Reading mutations in a minibinder against a plant glucanase

The target is a glucan endo-1,3-beta-D-glucosidase from Lamiales, or possibly one domain of it: MKKTNLSLFIFCCLLGVVYAYDTNSKLDGRKAFHTWCIVKPDVPVDKLQGFINYACGIVNCAAIQVGGACFYPNTITSHASYALDLVYASRSTCNPEIGTTIGVDPSYGNCKYP

The starting design is a 78-residue minibinder: PPPPSPEDLEFIRRYAEEYARTLNRFQREDEEEEAAGEPGGDAKKEREQKKEQRKAFAPILARLLEKALRILEEAAAQ

Backbone model:
């Protein structure tokens, strides 16, 4: 098993890419770029469950219910993350207390984050 | 779908850095909590809840990191 090699490989790739970035950051005109909202680490479970309850009152949560494409893994964390993105896709708001925006598609299997 | 622009790649680089740092932090925090010894009553319950959330969250971050690195590797190969 090469677990330590994986971590070192990740750092080496990131360092090279970060260095190239410094030469190109003078303008603040970012183009339209799809972003998603996902759950932050270390958010208390009661806040996550409260958000799920709120979000499912204003958006369609069928995907995180039993039989939905985003039900597994069956954790409050995973369900809250998808619900954050549903609200973000419909209202353009990523609640900063429990979520953060990202630029990589967090979809997996049949679970499509809008 | 169009290929990522240089601006898209910059966002992806920043997110990959955050994912890697967060996964490393989770590992450090687990090691520090094991070394710190026994928590008291309510502190033990909160510690176990945080540990369970990190367990649920880590696969999400690992998937995102793998996707981000694949995009960056493909862009560098072109």
């Amino acid at each position: 098993m090469k677990k330590t090699n994986l971590s070192l490989f990740i750092f080496c790739c990131l360092l090279g890419v970060v260095y190239a970035y410094d030469t190109n950051s003078k303008l603040d005109g970012r183009k339209a770029f799809h972003t998603w909202c996902i759950v932050k680490p270390d958010v208390p479970v009661d806040k996550l469950q409260g958000f799920i309850n709120y979000a499912c009152g204003i958006v369609n949560c069928a995907a995180i219910q039993v039989g939905g494409a985003c039900f597994y893994p069956n954790t409050i964390t995973s369900h809250a993350s998808y619900a954050l993105d549903l609200v973000y896709a419909s209202r353009s708001t990523c609640n900063p207390e429990i979520g953060t925006t990202i630029g990589v598609d967090p979809s997996y299997g049949n679970c499509k984050y809008p | 779908p169009p290929p990522p622009s240089p601006e898209d790649l910059e966002f992806i680089r920043r997110y990959a850095e955050e994912y890697a740092r967060t996964l490393n932090r989770f590992q450090r925090e687990d090691e520090e909590e094991e070394a710190a010894g026994e928590p008291g009553g309510d502190a033990k319950k909160e510690r176990e809840q945080k540990k369970e959330q990190r367990k649920a969250f880590a696969p999400i971050l690992a998937r995102l990191l793998e996707k981000a690195l694949r995009i960056l590797e493909e862009a560098a190969a072109q």

Two binder helices lie across a site made largely of loops. On the target, it includes Phe33, the stretch from Val39 to Val45 with its acidic Asp42, Thr75 and Thr77, and the stretch from Thr101 to Tyr108, which offers both hydrophobic side chains and backbone hydrogen bonds. All structures and outcomes here are computed predictions, untested by experiment. Mutations are always in the binder, and each variant is built on and compared with the current lead, initially the starting design.

Is Y19W likely to strengthen binding? Yes, the predicted gain is large. In helix 1, Tyr19 rests against the target's Ile102, whereas tryptophan reaches Val104 as well. Its broader ring probably covers this hydrophobic patch better, although the binder also shifts, bringing its Ile12 against target Phe33. This variant becomes the current lead.

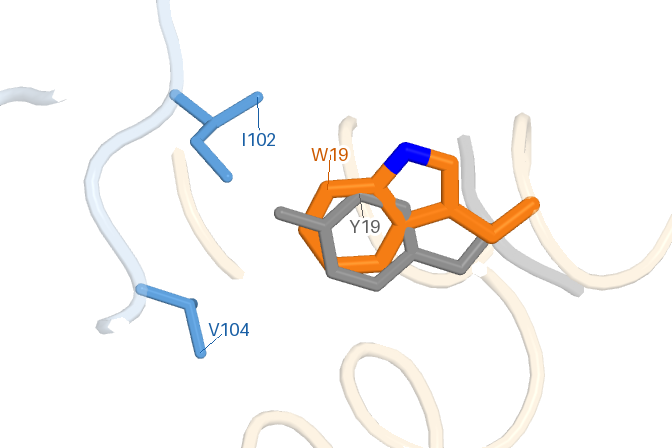
Y19W beside target Ile102 and Val104, with the old side chain gray, the new one orange and target residues blue. Dashes in these pictures mark polar contacts in a single prediction; the text follows the consensus of the predictions, so the two can differ.

What is the verdict on Q53F+K67N? Strongly detrimental, by prediction. In helix 2, Gln53 hydrogen-bonds to the target backbone at Val43, and Lys67 does so at Asp105 and Ser107. Phenylalanine cannot make such a side-chain bond, and asparagine may be too short. The variant cannot be placed reliably on the target, and neither mutation can be blamed alone.

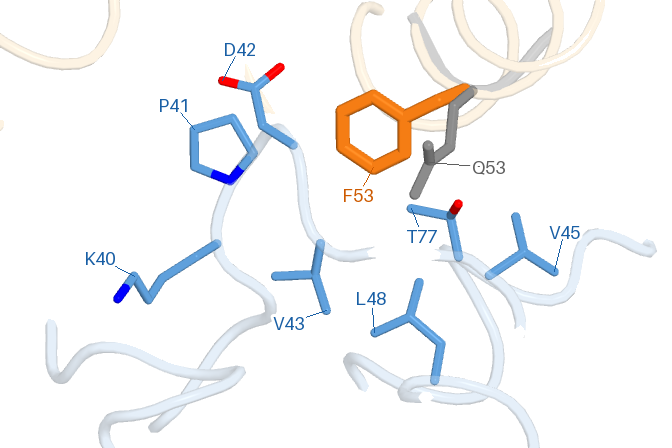
Q53F overlaid on the current lead's pose, near target Val43, Val45 and Thr77.

How does the I12S+Q53L variant bind compared with the current lead? It is predicted to bind much more weakly. Ile12 in helix 1 touches the target's Phe33 and Val104, hydrophobic partners ill suited to serine, while leucine lacks the hydrogen-bonding amide of Gln53. Either loss could matter, but no dependable arrangement emerges to inspect.

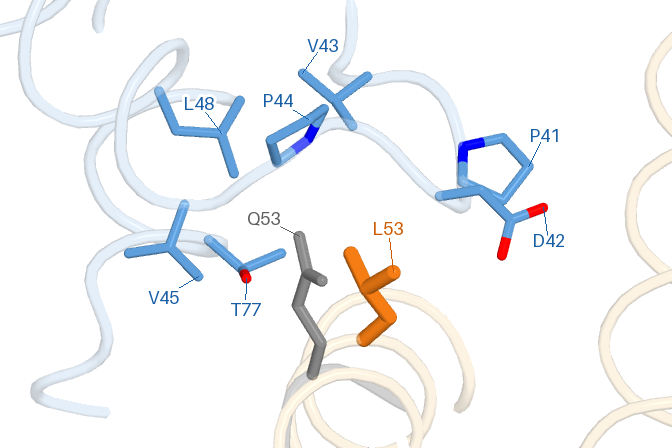
Q53L overlaid on the current lead's pose, near target Val43, Pro44 and Val45.

Would dropping Y15F from the panel mean missing a better binder? No, its predicted binding is about the same. Tyr15 in helix 1 contacts target Ile102 and hydrogen-bonds to the Gly103 backbone. Phenylalanine gives up the bond but touches Ile102 and Val104, and the binder's Phe11 gains contacts as the pose moves, which may compensate.

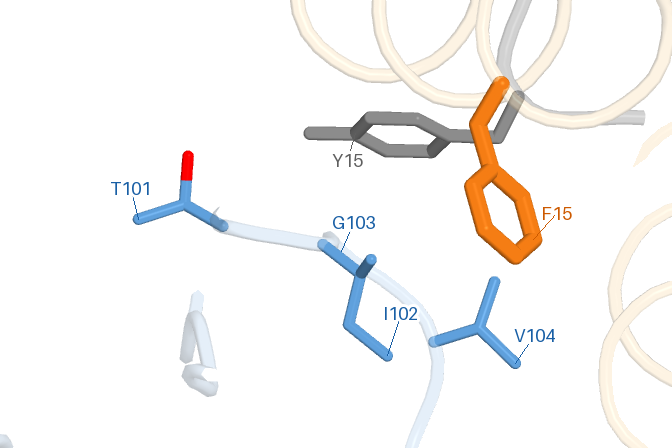
Y15F beside the target stretch from Thr101 to Val104.

Would you expect D8P to destabilise the complex? No, stability likely stays about the same. Asp8, early in helix 1, leans on target Phe33. Proline makes no lasting contact, and the binder's Ile12 also leaves Phe33 as the pose shifts, suggesting that these particular contacts contribute little.

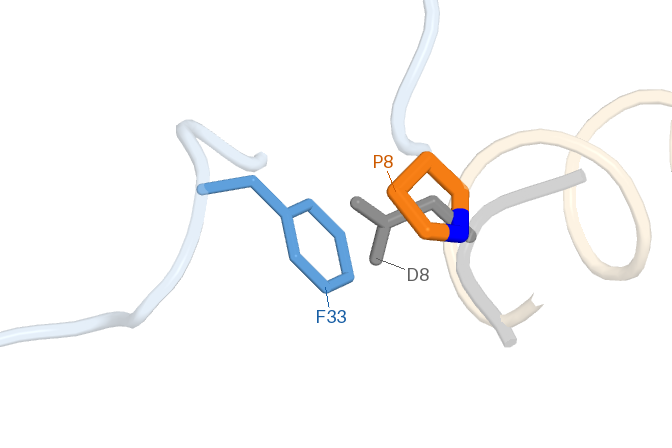
D8P beside target Phe33.

Is F26R likely to strengthen binding? No, it probably weakens it greatly. Phe26 in helix 1 only grazes the target's Pro41 and Asp42. Arginine might seem a natural partner for that aspartate, yet the variant has no reliable bound position. Such sparse original contacts do not explain the loss.

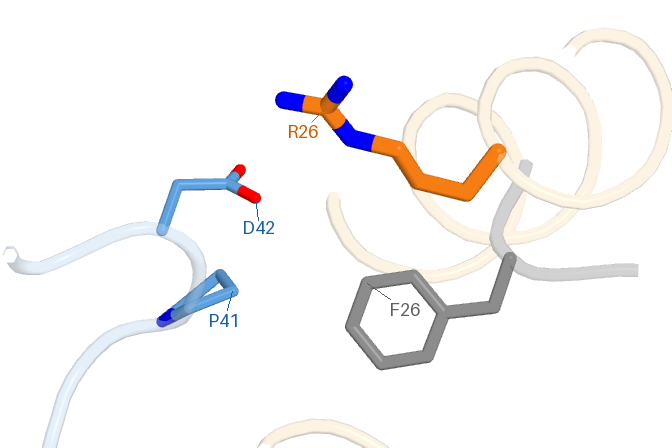
F26R overlaid on the current lead's pose, near target Pro41 and Asp42.

What is the verdict on R25F? It is predicted to be highly detrimental. Arg25 in helix 1 forms a salt bridge with target Asp42, whereas phenylalanine finds no steady partner. The binder moves and its Arg54 pairs with Asp42 instead, so the position supplying the charge appears to matter.

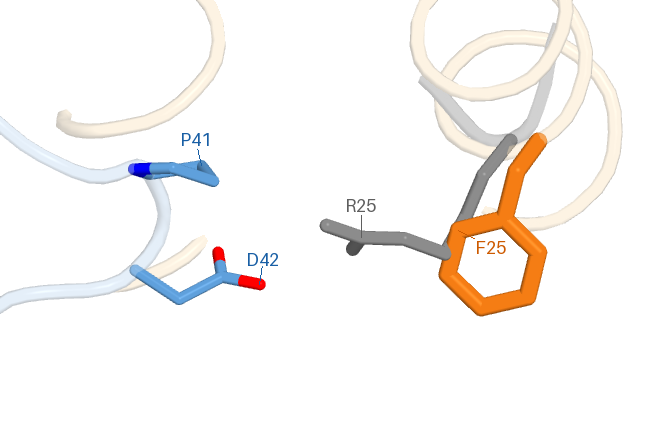
R25F beside target Pro41 and Asp42.

How does the K67T variant compare with the current lead? Its modelled binding is far weaker. Lys67 lies along target Val104 and reaches the backbone of Asp105 and Ser107, but with threonine no convincing complex emerges. A short, branched side chain probably cannot span that distance, which also fits the earlier variant containing asparagine here.

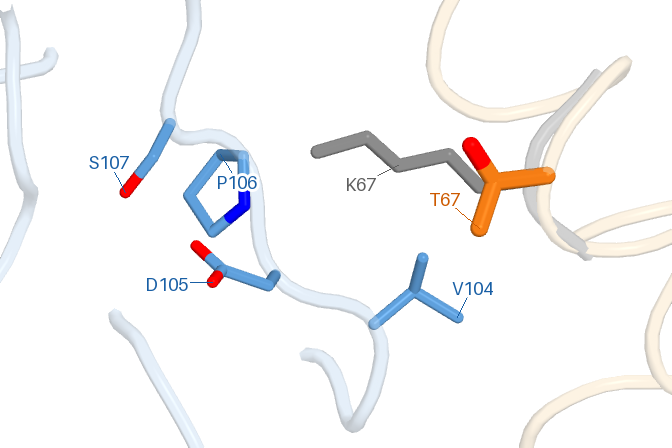
K67T overlaid on the current lead's pose, near target Val104, Asp105 and Ser107.

Would leaving out F57M mean missing a better binder? Yes, it is predicted to bind better. Phe57 in helix 2 sits against the target's Val39, Lys40, Pro41 and Thr77, and methionine meets the same residues. Its flexible chain may fit more comfortably than a rigid ring, though the contacts alone do not explain the gain. The current lead now carries Y19W+F57M.

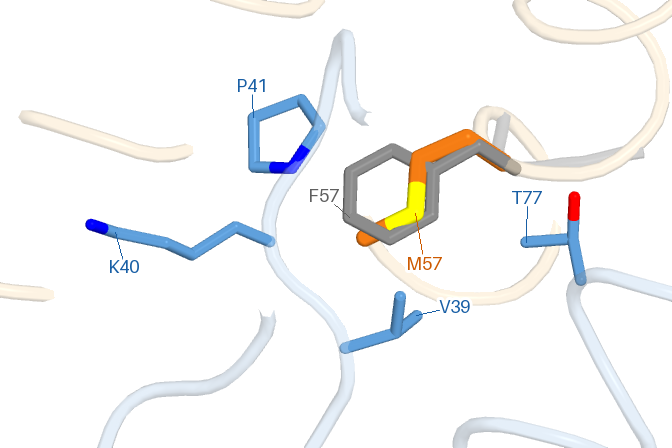
F57M among target Val39, Lys40, Pro41 and Thr77.

Would you expect T22I+A56Y to destabilise the complex? Yes, likely by a wide margin. Position 22 in helix 1 touches target Pro41 with either side chain. Ala56 in helix 2 nestles against target Thr75 and Thr77, while tyrosine keeps only Thr75 in a shifted pose. Crowding by the ring is plausible, but T22I may contribute.

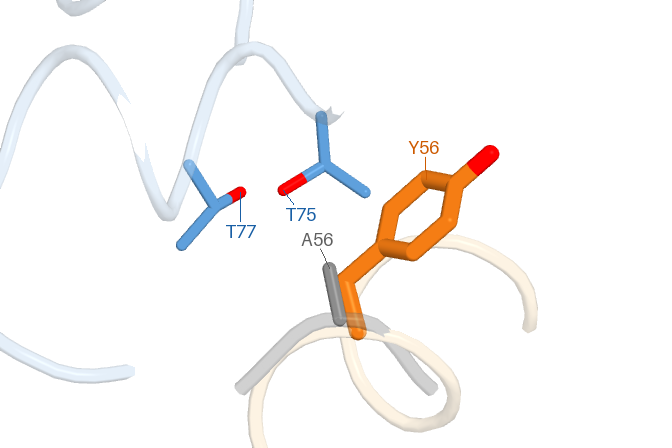
A56Y beside target Thr75 and Thr77.

Is P1A+L64G likely to strengthen binding? No, it is probably neutral. Position 1, in the binder's opening loop, has no stable target contact before or after. Leu64 in helix 2 covers target Ile102, Val104 and Pro106, whereas glycine merely brushes Val104. The binder resettles, and new contacts, including its Leu9 with target Tyr21, may offset the loss.

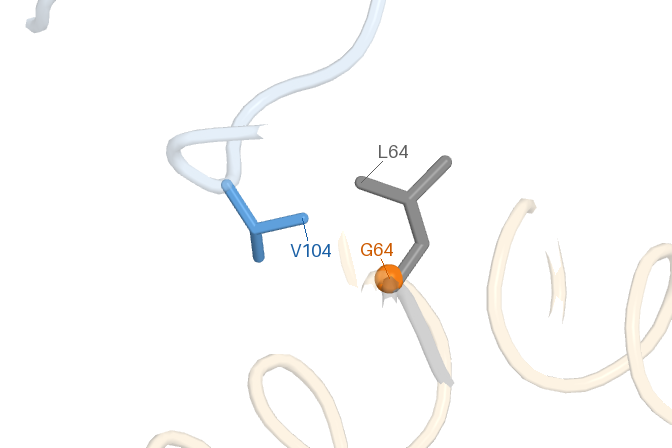
L64G near target Val104, with the earlier binder overlaid on the new pose.

What is the verdict on L64P+K67M? Detrimental, according to the prediction. Pro64 retains target Ile102 and Val104 but loses Pro106, and Met67 retains Val104 without lysine's backbone hydrogen bonds. The binder also shifts, taking its Trp19 off Val104. Both the missing bonds and proline's tendency to distort helices could be responsible.

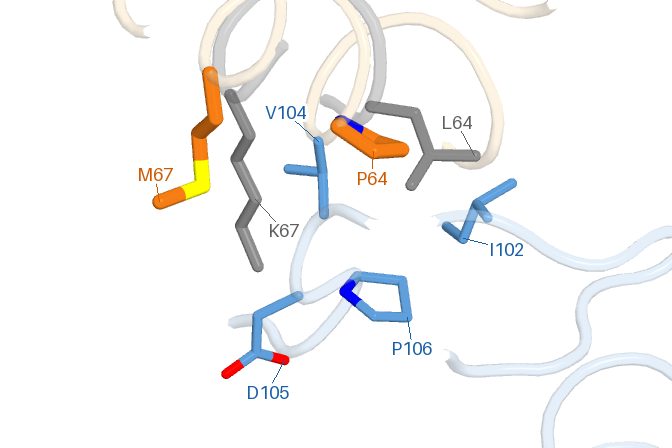
L64P+K67M near target Ile102, Val104, Asp105 and Pro106, with the earlier binder overlaid on the new pose.

How does the I12A variant bind relative to the current lead? It is expected to bind more weakly. Ile12 spans target Phe33 and Val104, and alanine holds neither. The binder's Tyr15 picks up Val104, apparently without making up the difference. As the earlier serine-containing variant also suggests, this position seems to need hydrophobic bulk.

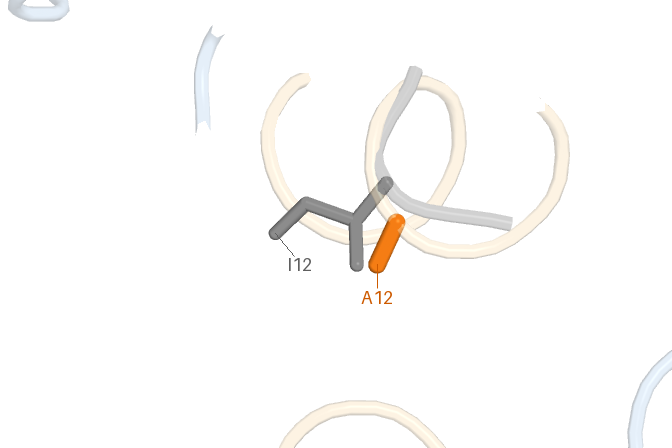
I12A, with the earlier binder overlaid on the new pose and no target residue near enough to draw.

Would setting L64M aside mean missing a better binder? No, computed binding is about the same. Methionine preserves leucine's contacts with target Ile102, Val104 and Pro106 and adds Asp105, while the binder's Ile71 settles against Val104. Touching more of the target does not necessarily improve a design.

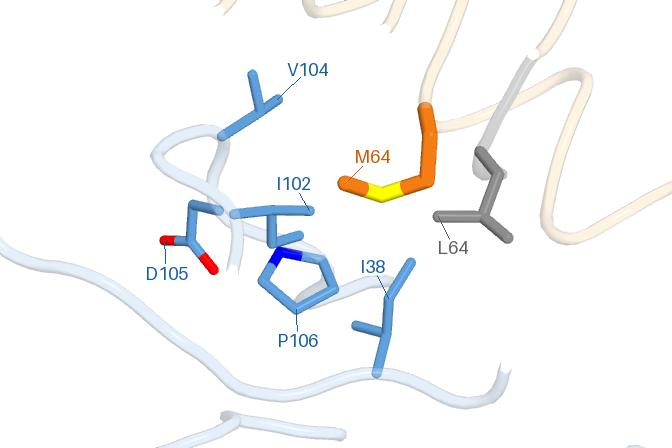
L64M among target Ile102, Val104, Asp105 and Pro106.

Would you expect P3E+L64F to destabilise the complex? Yes, it likely does. Loop position 3 has no steady target partner in either form. Phe64 keeps target Ile102 and Val104 but loses Pro106, and in the altered pose the binder's Tyr15 leaves Ile102 and its Trp19 leaves Val104. The rigid ring may disturb neighbouring packing, though its effect is not separated from that of P3E.

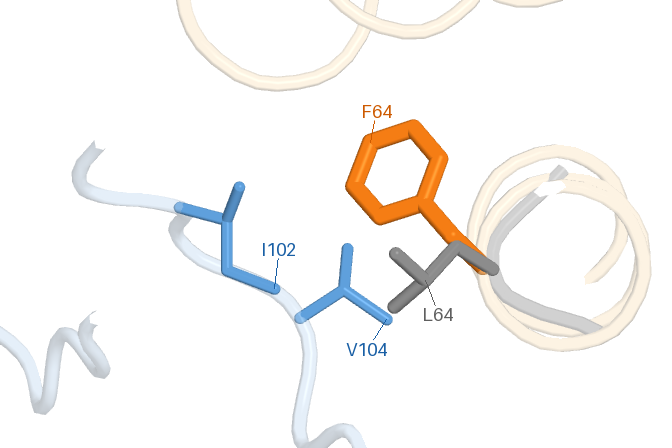
L64F near target Ile102 and Val104, with the earlier binder overlaid on the new pose.

Is A56Y+I71L likely to strengthen binding? No, it probably weakens it severely. In helix 2, Ala56 sits against target Thr75 and Thr77, while Ile71 scarcely reaches Val104. The variant's placement is too uncertain to read. Both variants containing Tyr56 fare badly, which points to limited room there, although neither tests it alone.

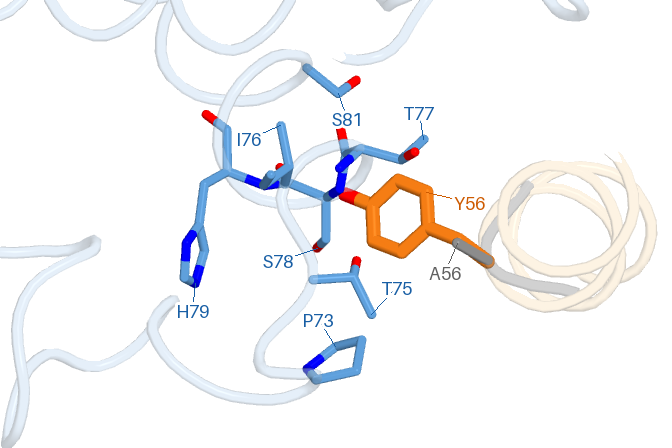
A56Y overlaid on the current lead's pose, near target Thr75, Thr77 and Ser78.

What is the verdict on D8L+Y15N? It is predicted to be beneficial. In helix 1, Leu8 keeps aspartate's contact with target Phe33 but offers the ring a nonpolar partner. Asn15 still touches target Ile102 and hydrogen-bonds to the Gly103 backbone, where Tyr15 in the current lead bonds to Thr101. The binder's Phe11 gains contacts with target Thr35, Ile102 and Gly103, perhaps using room freed by the smaller residue. Neither mutation can take sole credit, and both are carried forward.

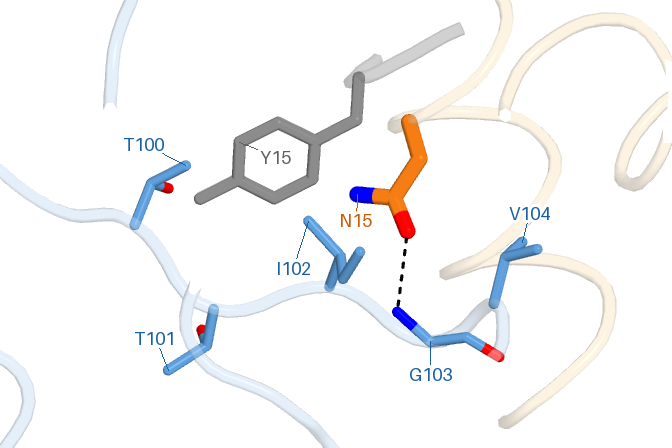
Y15N beside the target stretch from Thr100 to Val104.

The best design overall carries D8L+Y15N+Y19W+F57M and is predicted to bind far better than the start: PPPPSPELLEFIRRNAEEWARTLNRFQREDEEEEAAGEPGGDAKKEREQKKEQRKAMAPILARLLEKALRILEEAAAQ

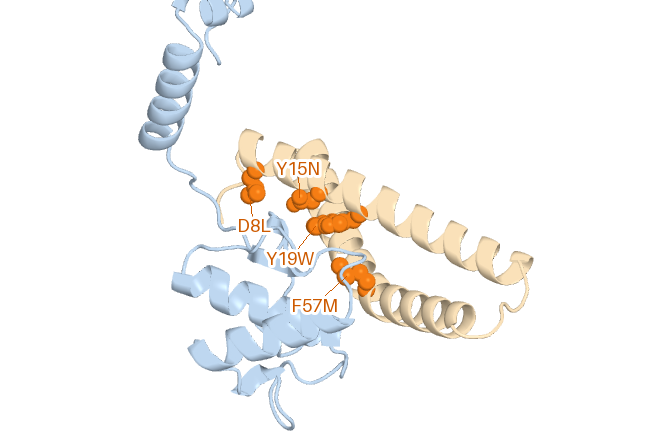
The final complex, with the target pale blue, the binder pale orange and the side chains of D8L+Y15N+Y19W+F57M as orange spheres.

The predictions favor a binder that covers the target's Ile102 and Val104 with hydrophobic side chains, notably tryptophan at 19 and isoleucine at 12, and sets methionine at 57 against target Val39 to Pro41. They also favor long polar anchors: Arg25 for target Asp42, Lys67 for the target backbone at Asp105 and Ser107, and, less certainly, Gln53 for the backbone at Val43. The binder's Leu8 and Asn15 are supported as a pair.

At binder position 64, leucine and methionine serve about equally, and even a glycine-containing variant holds level, while those with proline or phenylalanine fall behind. The predictions argue against shortening residues 12 or 67, trading the charge at 25 for a ring, or replacing Phe26 with arginine, and they suggest keeping position 56 small where it faces the target's threonines.